A binder for this site on thioredoxin domain-containing protein 17 has a mixed surface to deal with. Hydrophobic side chains sit beside a glutamate-rich helix and an acidic loop, so it must cover nonpolar groups while accommodating charges that are content in water.

Target sequence: MAGRIPQLQVENCAELFEKIEEQKGKRIFVMFIGAIDETGDSWCPDCVRAEPNVEKAVENFQGDKNAAVFILAIVGDRPTWKDPNNEFRVHEKLRLKSIPTLMEWNTTKEPLGDEQCQKAELVESFFE

The starting binder meets the site with two helices, mainly the second: NEDEEMLEEFDQFFDFLKKELVEFLDSQGSVTESQKQEILYNFRSFQRRQRDELEERLERRRQQQQ

Predicted starting complex, target first:
Amino acid sequence: MAGRIPQLQVENCAELFEKIEEQKGKRIFVMFIGAIDETGDSWCPDCVRAEPNVEKAVENFQGDKNAAVFILAIVGDRPTWKDPNNEFRVHEKLRLKSIPTLMEWNTTKEPLGDEQCQKAELVESFFE
Amino acid sequence: NEDEEMLEEFDQFFDFLKKELVEFLDSQGSVTESQKQEILYNFRSFQRRQRDELEERLERRRQQQQ
């Protein structure tokens, strides 16, 4: 609790926006990734490569840890994500085009896309 | 070399642990898919942290041998 920002996990848009509202007033970081498959492997290699960067940046967060939260949003398995009607793709407040995507809610900051999330320095700066 | 072999052994051990964990979770009728996702994601995060620690230890050893 003290020393680390809280990490939450959601698996649909309804859960995501419920958590965002519950955490209103904090800095809210959201990373969108693919689900782990039935064998325990990720179907999203870019997500796998990006996860260490994000995990390290969250661990090293220098701001007020009581005023920030990290949300991991699972967008589904590969067929679910590739469906153009996937709720994360079509939701008016998200309109995701790729995963992984890292964003800070309620800011004008540009989200980091799949290639950018794989660059540790960019991810570190994102949490500054 | 020896460092590469240790990392390979580490990876093989954790792959074995992951497979055992998946089989166990699948055998538990009360474990939901959402719970499985959370547990497996946390396992992957744990493995990554342990692998980073091993790599750092090996790097320190290499520097001490120079």

All structures and effects on binding here are computed from a model of the interface, not measured. Each design is compared with the baseline, the best design up to that point.

What do Y41F and S45R do together? In the binder's second helix, Tyr41 rests against the target's Ile33, Glu51 and Leu72, and Ser45 hydrogen-bonds to Glu55.

Result: The pair is predicted to bind more tightly and becomes the baseline. Phe41 trades Glu51 for Ile36 and Ile74, giving it wholly hydrophobic partners, while Arg45 lies against Glu55. This design alone cannot apportion the credit.

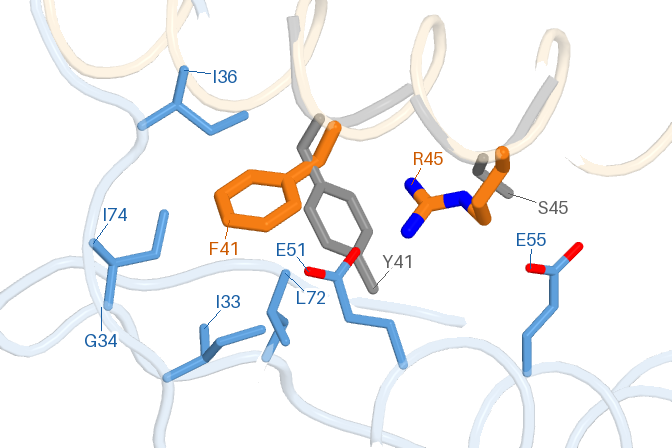
Y41F and S45R near target Ile33, Ile36, Glu55 and Leu72, with old side chains gray, new ones orange and target residues blue. Here and below, any dashes link polar atoms that lie close in one sampled model; a bond that most other predictions lack is treated as absent in the text.

What if F41Y restores the hydroxyl while Arg45 stays? The binder's Phe41 touches target Ile33, Ile36, Leu72 and Ile74.

Result: Predicted binding is weaker. The ring returns to Glu51 and loses Ile36 and Ile74. This isolates a preference for phenylalanine, probably because a hydroxyl sits poorly among hydrocarbon side chains.

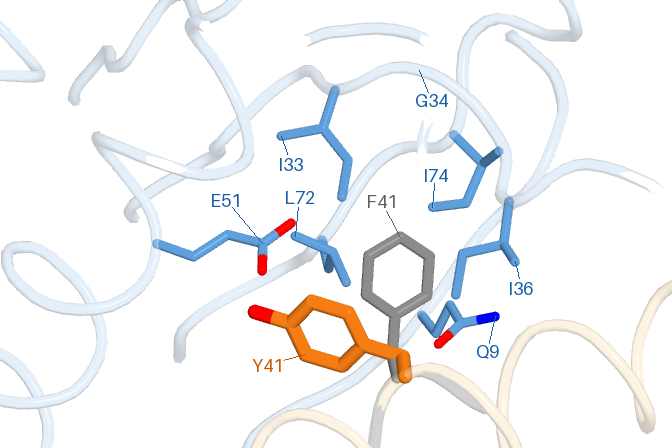
F41Y with target Ile33, Ile36, Glu51, Leu72 and Ile74.

How does K18R fare in the first helix? The binder's Lys18 lies against Gly40 in the target's loop and forms a salt bridge with Asp41.

Result: The calculation disfavors it. Arginine keeps both contacts and adds a hydrogen bond to Gly40's backbone. Elsewhere, binder Val22 reaches target Thr39, while binder Glu38 leaves target Gln9. These shifts offer no clear explanation.

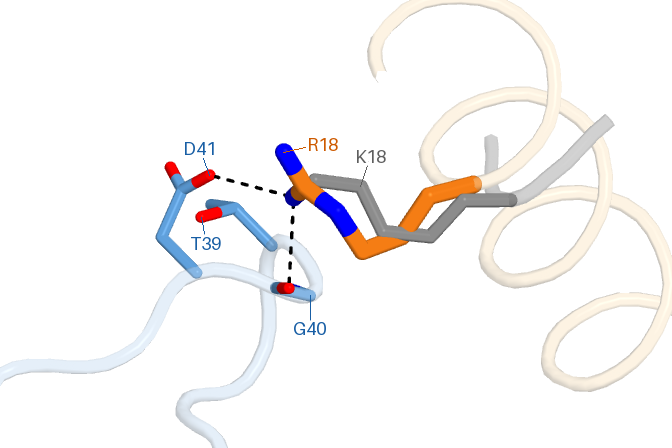
K18R beside target Thr39, Gly40 and Asp41.

What about K18V with E38K? These replace the binder's partner for target Asp41 and the second-helix glutamate that touches target Gln9.

Result: Predicted affinity is far lower, and the model cannot place the binder reliably. Losing the salt bridge may matter, but either replacement could be responsible.

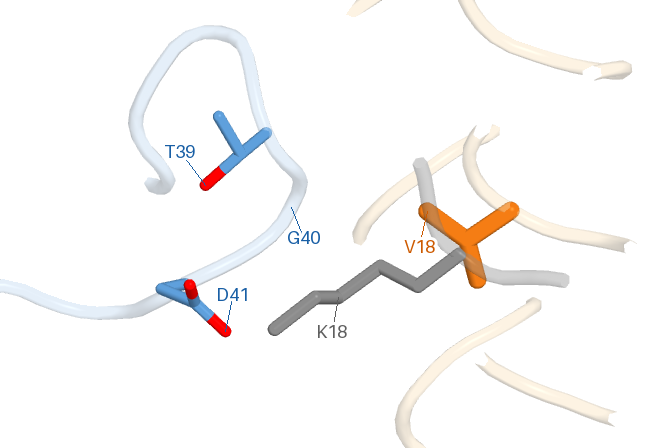
K18V, one of the two replacements, near target Gly40 and Asp41.

How does a ring compare with a charge in R48Y? The binder's Arg48 forms salt bridges with Glu51 and Glu55 on the target's helix and touches Pro52.

Result: Tyrosine is favored by the calculation and joins the baseline. It lies against all three residues, and its broad face may cover them well enough to outweigh the exposed salt bridges. Binder Lys18, Val22 and Lys36 also gain contacts with the target's loop.

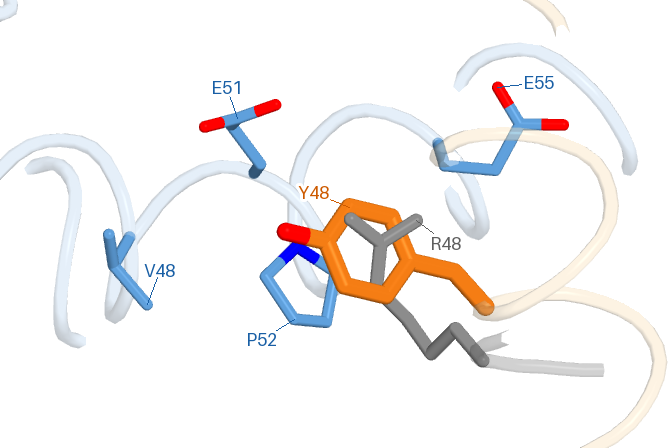
R48Y against target Glu51, Pro52 and Glu55.

What does reversing a charge with E56R do? The binder's Glu56, farther along the second helix, has no lasting contact with the target.

Result: Predicted binding is essentially unchanged, and the baseline stays. Arginine finds no steady partner either, so the position seems too remote to matter much.

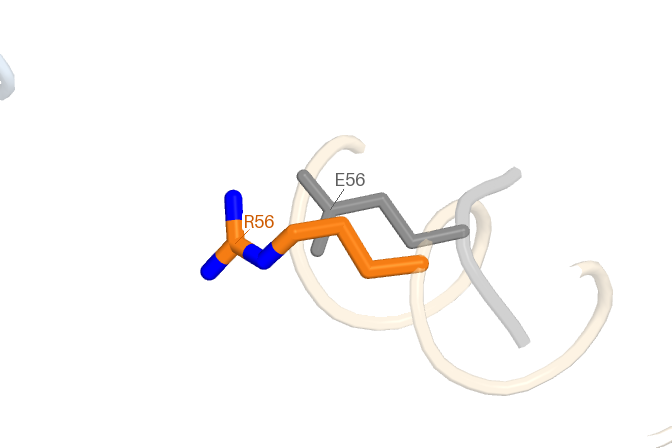
E56R, with no target residue close enough to draw.

How is R44W received? The binder's Arg44 leans on target Ile36 and forms a salt bridge with Glu51.

Result: The design is predicted to bind much more weakly, with no dependable placement on the target. Tryptophan cannot supply the salt bridge, which is one plausible cause.

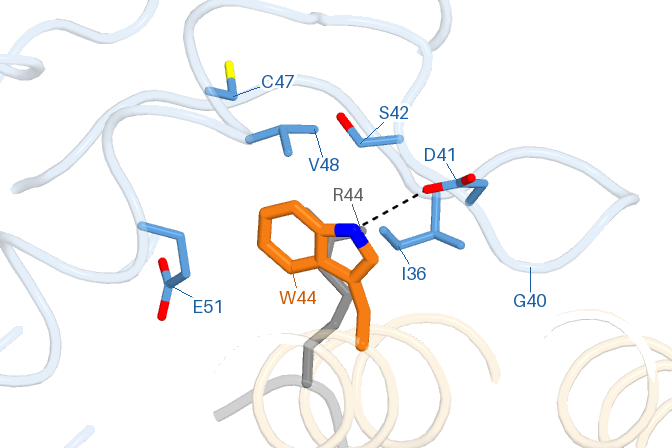
R44W near target Ile36, Val48 and Glu51.

What happens at the rim with D26S? Asp26, in the binder's first helix, only grazes the target's Glu38.

Result: The replacement is expected to help and is carried forward, although serine makes no steady contact. Removing a negative charge near an acidic loop may ease repulsion. Elsewhere, binder Tyr48 gains a hydrogen bond to target Glu51 and binder Asp15 moves away from target Asp41, while Lys18 and Lys36 lose their hydrogen bonds to the loop's backbone. The cause may therefore be indirect.

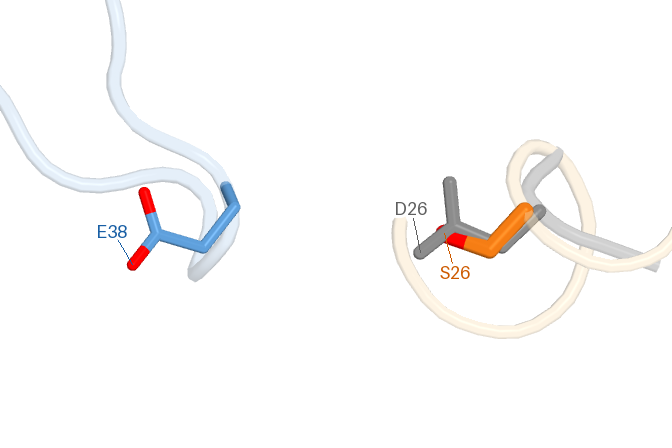
D26S near target Glu38.

What does a small polar side chain do in F41S? The binder's Phe41 spans the target's hydrophobic cluster of Ile33, Ile36, Leu72 and Ile74.

Result: Predicted affinity is much lower. Serine merely brushes Gln9 and Ile36, and binder Glu38 loses its contact with Gln9. The cluster is presumably left uncovered.

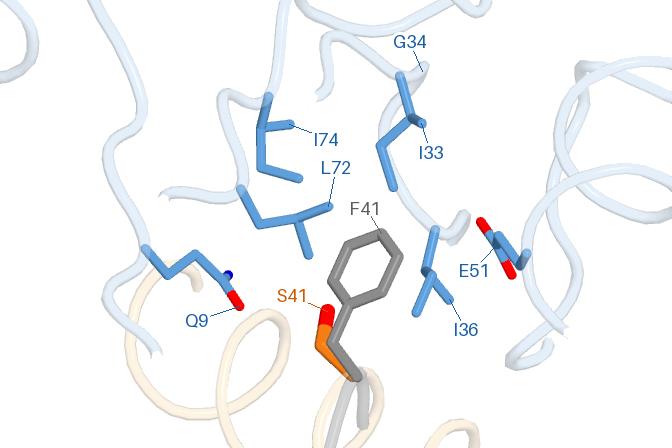
F41S with target Gln9, Ile33, Ile36, Leu72 and Ile74.

How does a neutral amide compare in R44Q? The binder's Arg44 touches target Ile36 and pairs with Glu51.

Result: The calculation strongly disfavors glutamine and yields no trustworthy complex. Glutamine is flexible and can donate hydrogen bonds, so the outcome suggests that arginine's charge or reach is what counts.

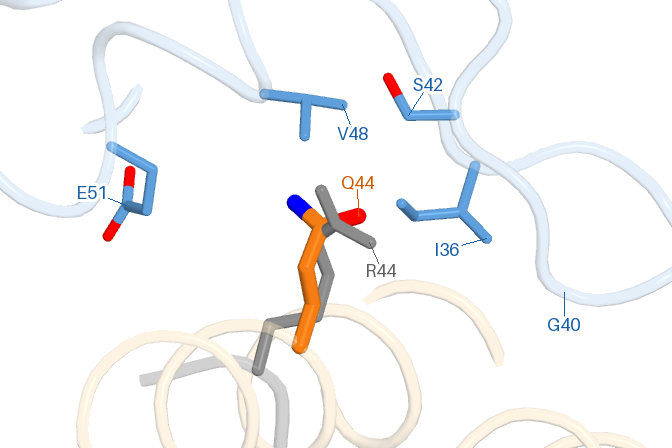
R44Q near target Ile36, Val48 and Glu51.

What follows from R49E? The binder's Arg49 lies against target Glu55 and Glu59, forming a salt bridge with Glu55, but is also near the positive Arg4.

Result: This reversal is expected to hurt. Glu49 still touches Glu59, but now puts a negative charge beside both glutamates, likely turning attraction into repulsion. Like charges also meet elsewhere: binder Asp15 nears target Asp41, and binder Arg45 nears target Arg4.

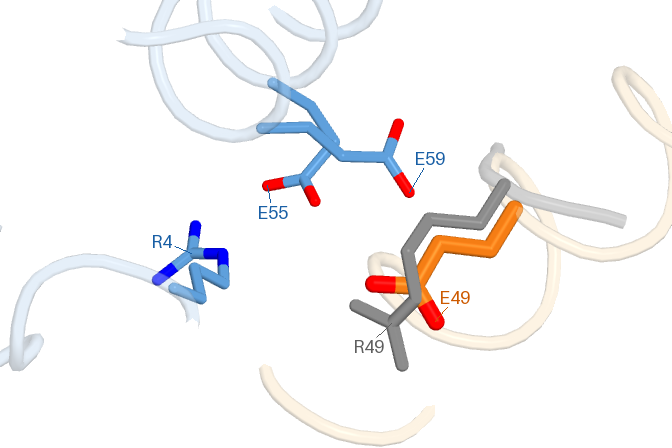
R49E among target Arg4, Glu55 and Glu59.

What does S34L do at the start of the second helix? The binder's Ser34 hydrogen-bonds to target Glu11.

Result: The design is predicted to bind more weakly. Leucine touches Glu11 but cannot hydrogen-bond through its side chain, and a hydrocarbon is probably a poor neighbor for that carboxylate.

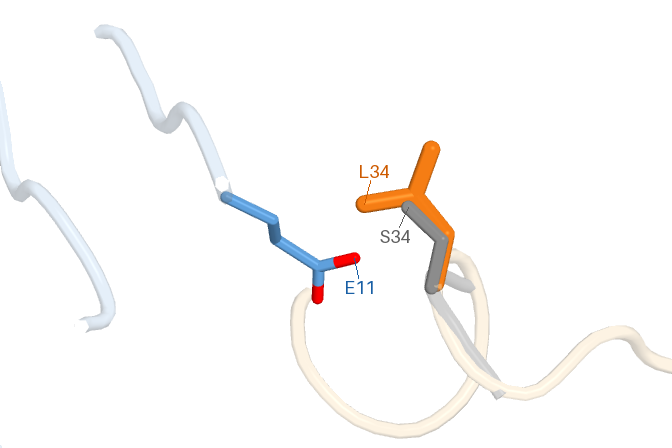
S34L beside target Glu11.

How do V22A and D52E fare together? The binder's Val22 touches target Thr39, and its Asp52, in the second helix, forms a salt bridge with Lys56.

Result: Predicted binding is weaker, although both new residues keep those contacts. Binder Arg49 gains a salt bridge with target Glu59, and binder Glu38 loses Gln9. Alanine may cover less of Thr39, or glutamate may fit less neatly, but neither is tested alone.

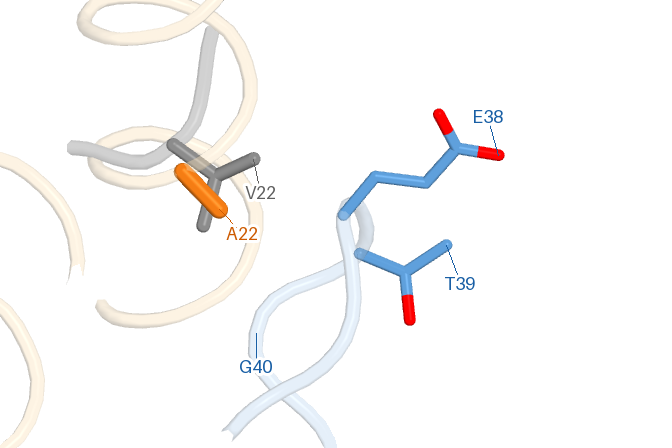
V22A, one of the two replacements, near target Glu38, Thr39 and Gly40.

How does a compact hydrophobic residue compare in F41V? The binder's Phe41 contacts target Ile33, Ile36, Leu72 and Ile74.

Result: Valine is expected to hurt badly. It touches only Gln9 and Ile36, and binder Tyr48 loses its hydrogen bond. Binder Arg45 gains a salt bridge with target Glu55 and a contact with Phe70, evidently without making up the difference. Position 41 appears to need size as well as hydrophobicity.

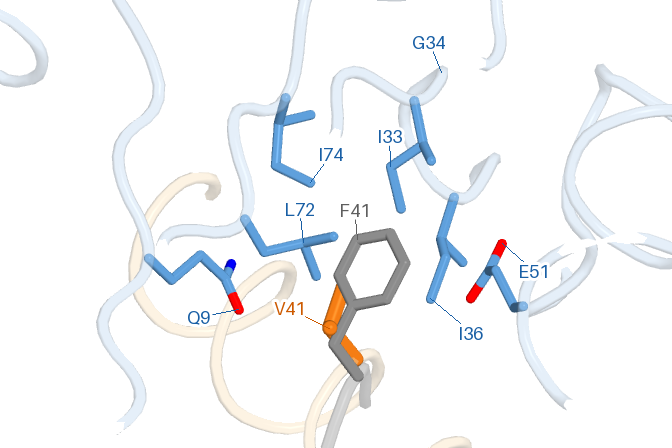
F41V with target Gln9, Ile33, Ile36, Leu72 and Ile74.

What if ring and charge change places through Y48K and R49W? The binder's Tyr48 covers target Glu51, Pro52 and Glu55 and hydrogen-bonds to Glu51, while Arg49 meets Glu55 and Glu59.

Result: Predicted affinity is far lower. Lys48 touches only Pro52, and Trp49 finds no regular partner. Binder Asp52 also loses its salt bridge, and Glu38 its contact with target Gln9. Loosening along the target's helix likely explains the drop, though the replacements cannot be judged separately.

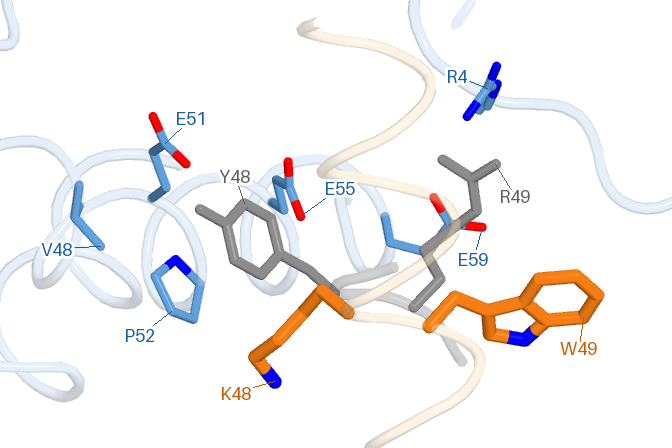
Y48K and R49W near target Glu51, Pro52, Glu55 and Glu59.

What does a positive charge bring in S34R? The binder's Ser34 has one hydrogen-bond partner, target Glu11.

Result: Predicted affinity is about the same, so serine stays. Arginine touches Glu11, hydrogen-bonds to Gln9's backbone and forms a salt bridge with Glu15. These may only offset the lost serine bond and the cost of ordering a long side chain.

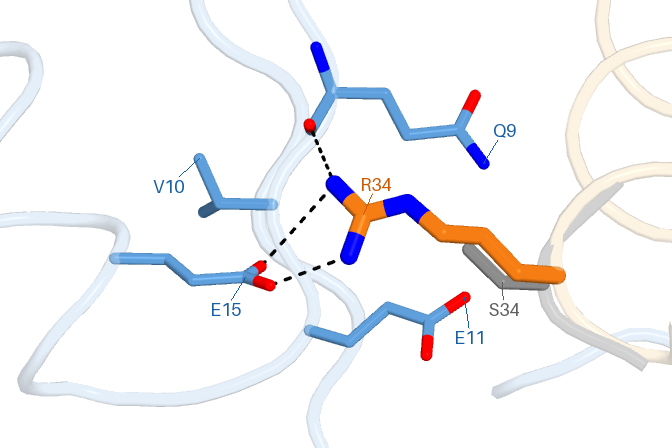
S34R with target Gln9, Glu11 and Glu15.

And a negative charge, with S34E? This again replaces the binder's hydroxyl that bonds to target Glu11.

Result: The calculation disfavors it. Glutamate touches Glu11 and sits near Glu15, both probably repelling it. Binder Tyr48 loses its hydrogen bond, while Arg49 gains a salt bridge with target Glu59. Taken together, the position 34 designs suggest a preference for a hydrogen-bond donor.

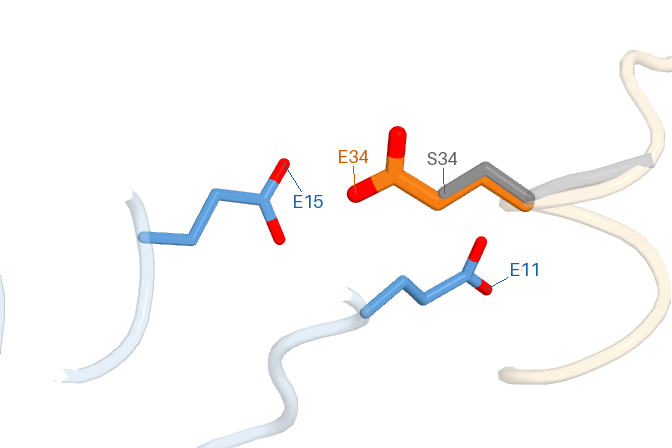
S34E near target Glu11 and Glu15.

What happens when R44G removes a side chain? The binder's Arg44 links target Ile36 and Glu51.

Result: Predicted binding is much weaker, and the binder's position becomes uncertain. Glycine can make neither side-chain contact and may also destabilize the helix.

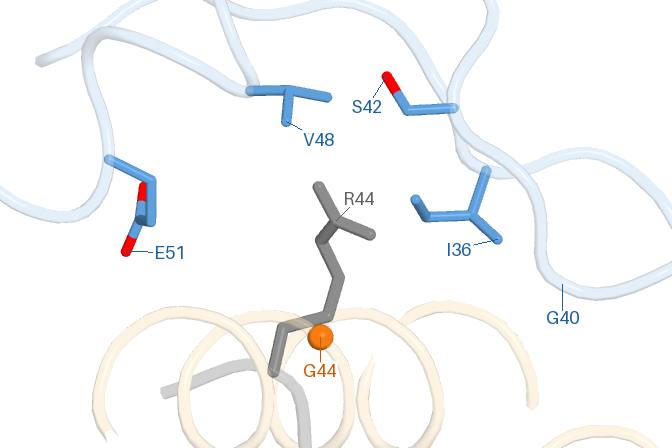
R44G near target Ile36, Val48 and Glu51.

How does R44F compare? A phenyl ring replaces the binder arginine that sits against target Ile36 and Glu51.

Result: It too is strongly disfavored by the calculation, with no reliable bound arrangement. Large, small and polar substitutes all share this outcome, and all lack the positive charge, which points to the Glu51 salt bridge as the likely requirement.

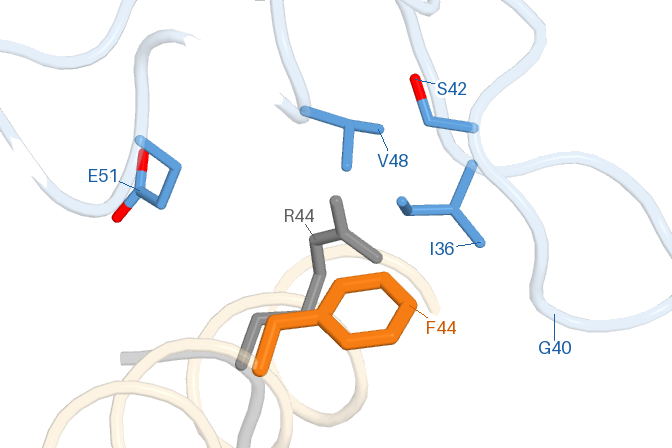
R44F near target Ile36, Val48 and Glu51.

The best design carries D26S, Y41F, S45R and R48Y. It is predicted to bind far more tightly than the starting binder, through a confidently modelled interface.

Final sequence: NEDEEMLEEFDQFFDFLKKELVEFLSSQGSVTESQKQEILFNFRRFQYRQRDELEERLERRRQQQQ

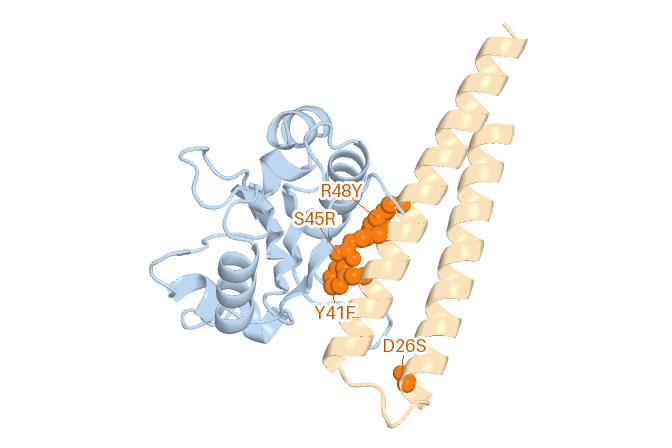
The final complex, with the target pale blue, the binder pale orange and side chains that differ from the start as orange spheres.

The predictions favor an interface centered on two binder residues: a large nonpolar ring, Phe41, over target Ile33, Ile36, Leu72 and Ile74, and a long positive side chain, Arg44, reaching past Ile36 to Glu51. Along the target's helix, they prefer tyrosine at binder position 48 to cover Pro52 and its neighboring glutamates, and arginine over glutamate at 49. Binder Arg45 and Asp52 contact target Glu55 and Lys56, though their individual value is untested.

At the edges, the calculations favor lysine over arginine at binder position 18, facing target Asp41, and a donor such as serine or arginine at 34, facing Glu11. They advise against shrinking or hydroxylating Phe41, removing the charge of Arg44, putting leucine at 34, or placing acidic side chains at 26, 34 or 49, each of which lies near a target glutamate.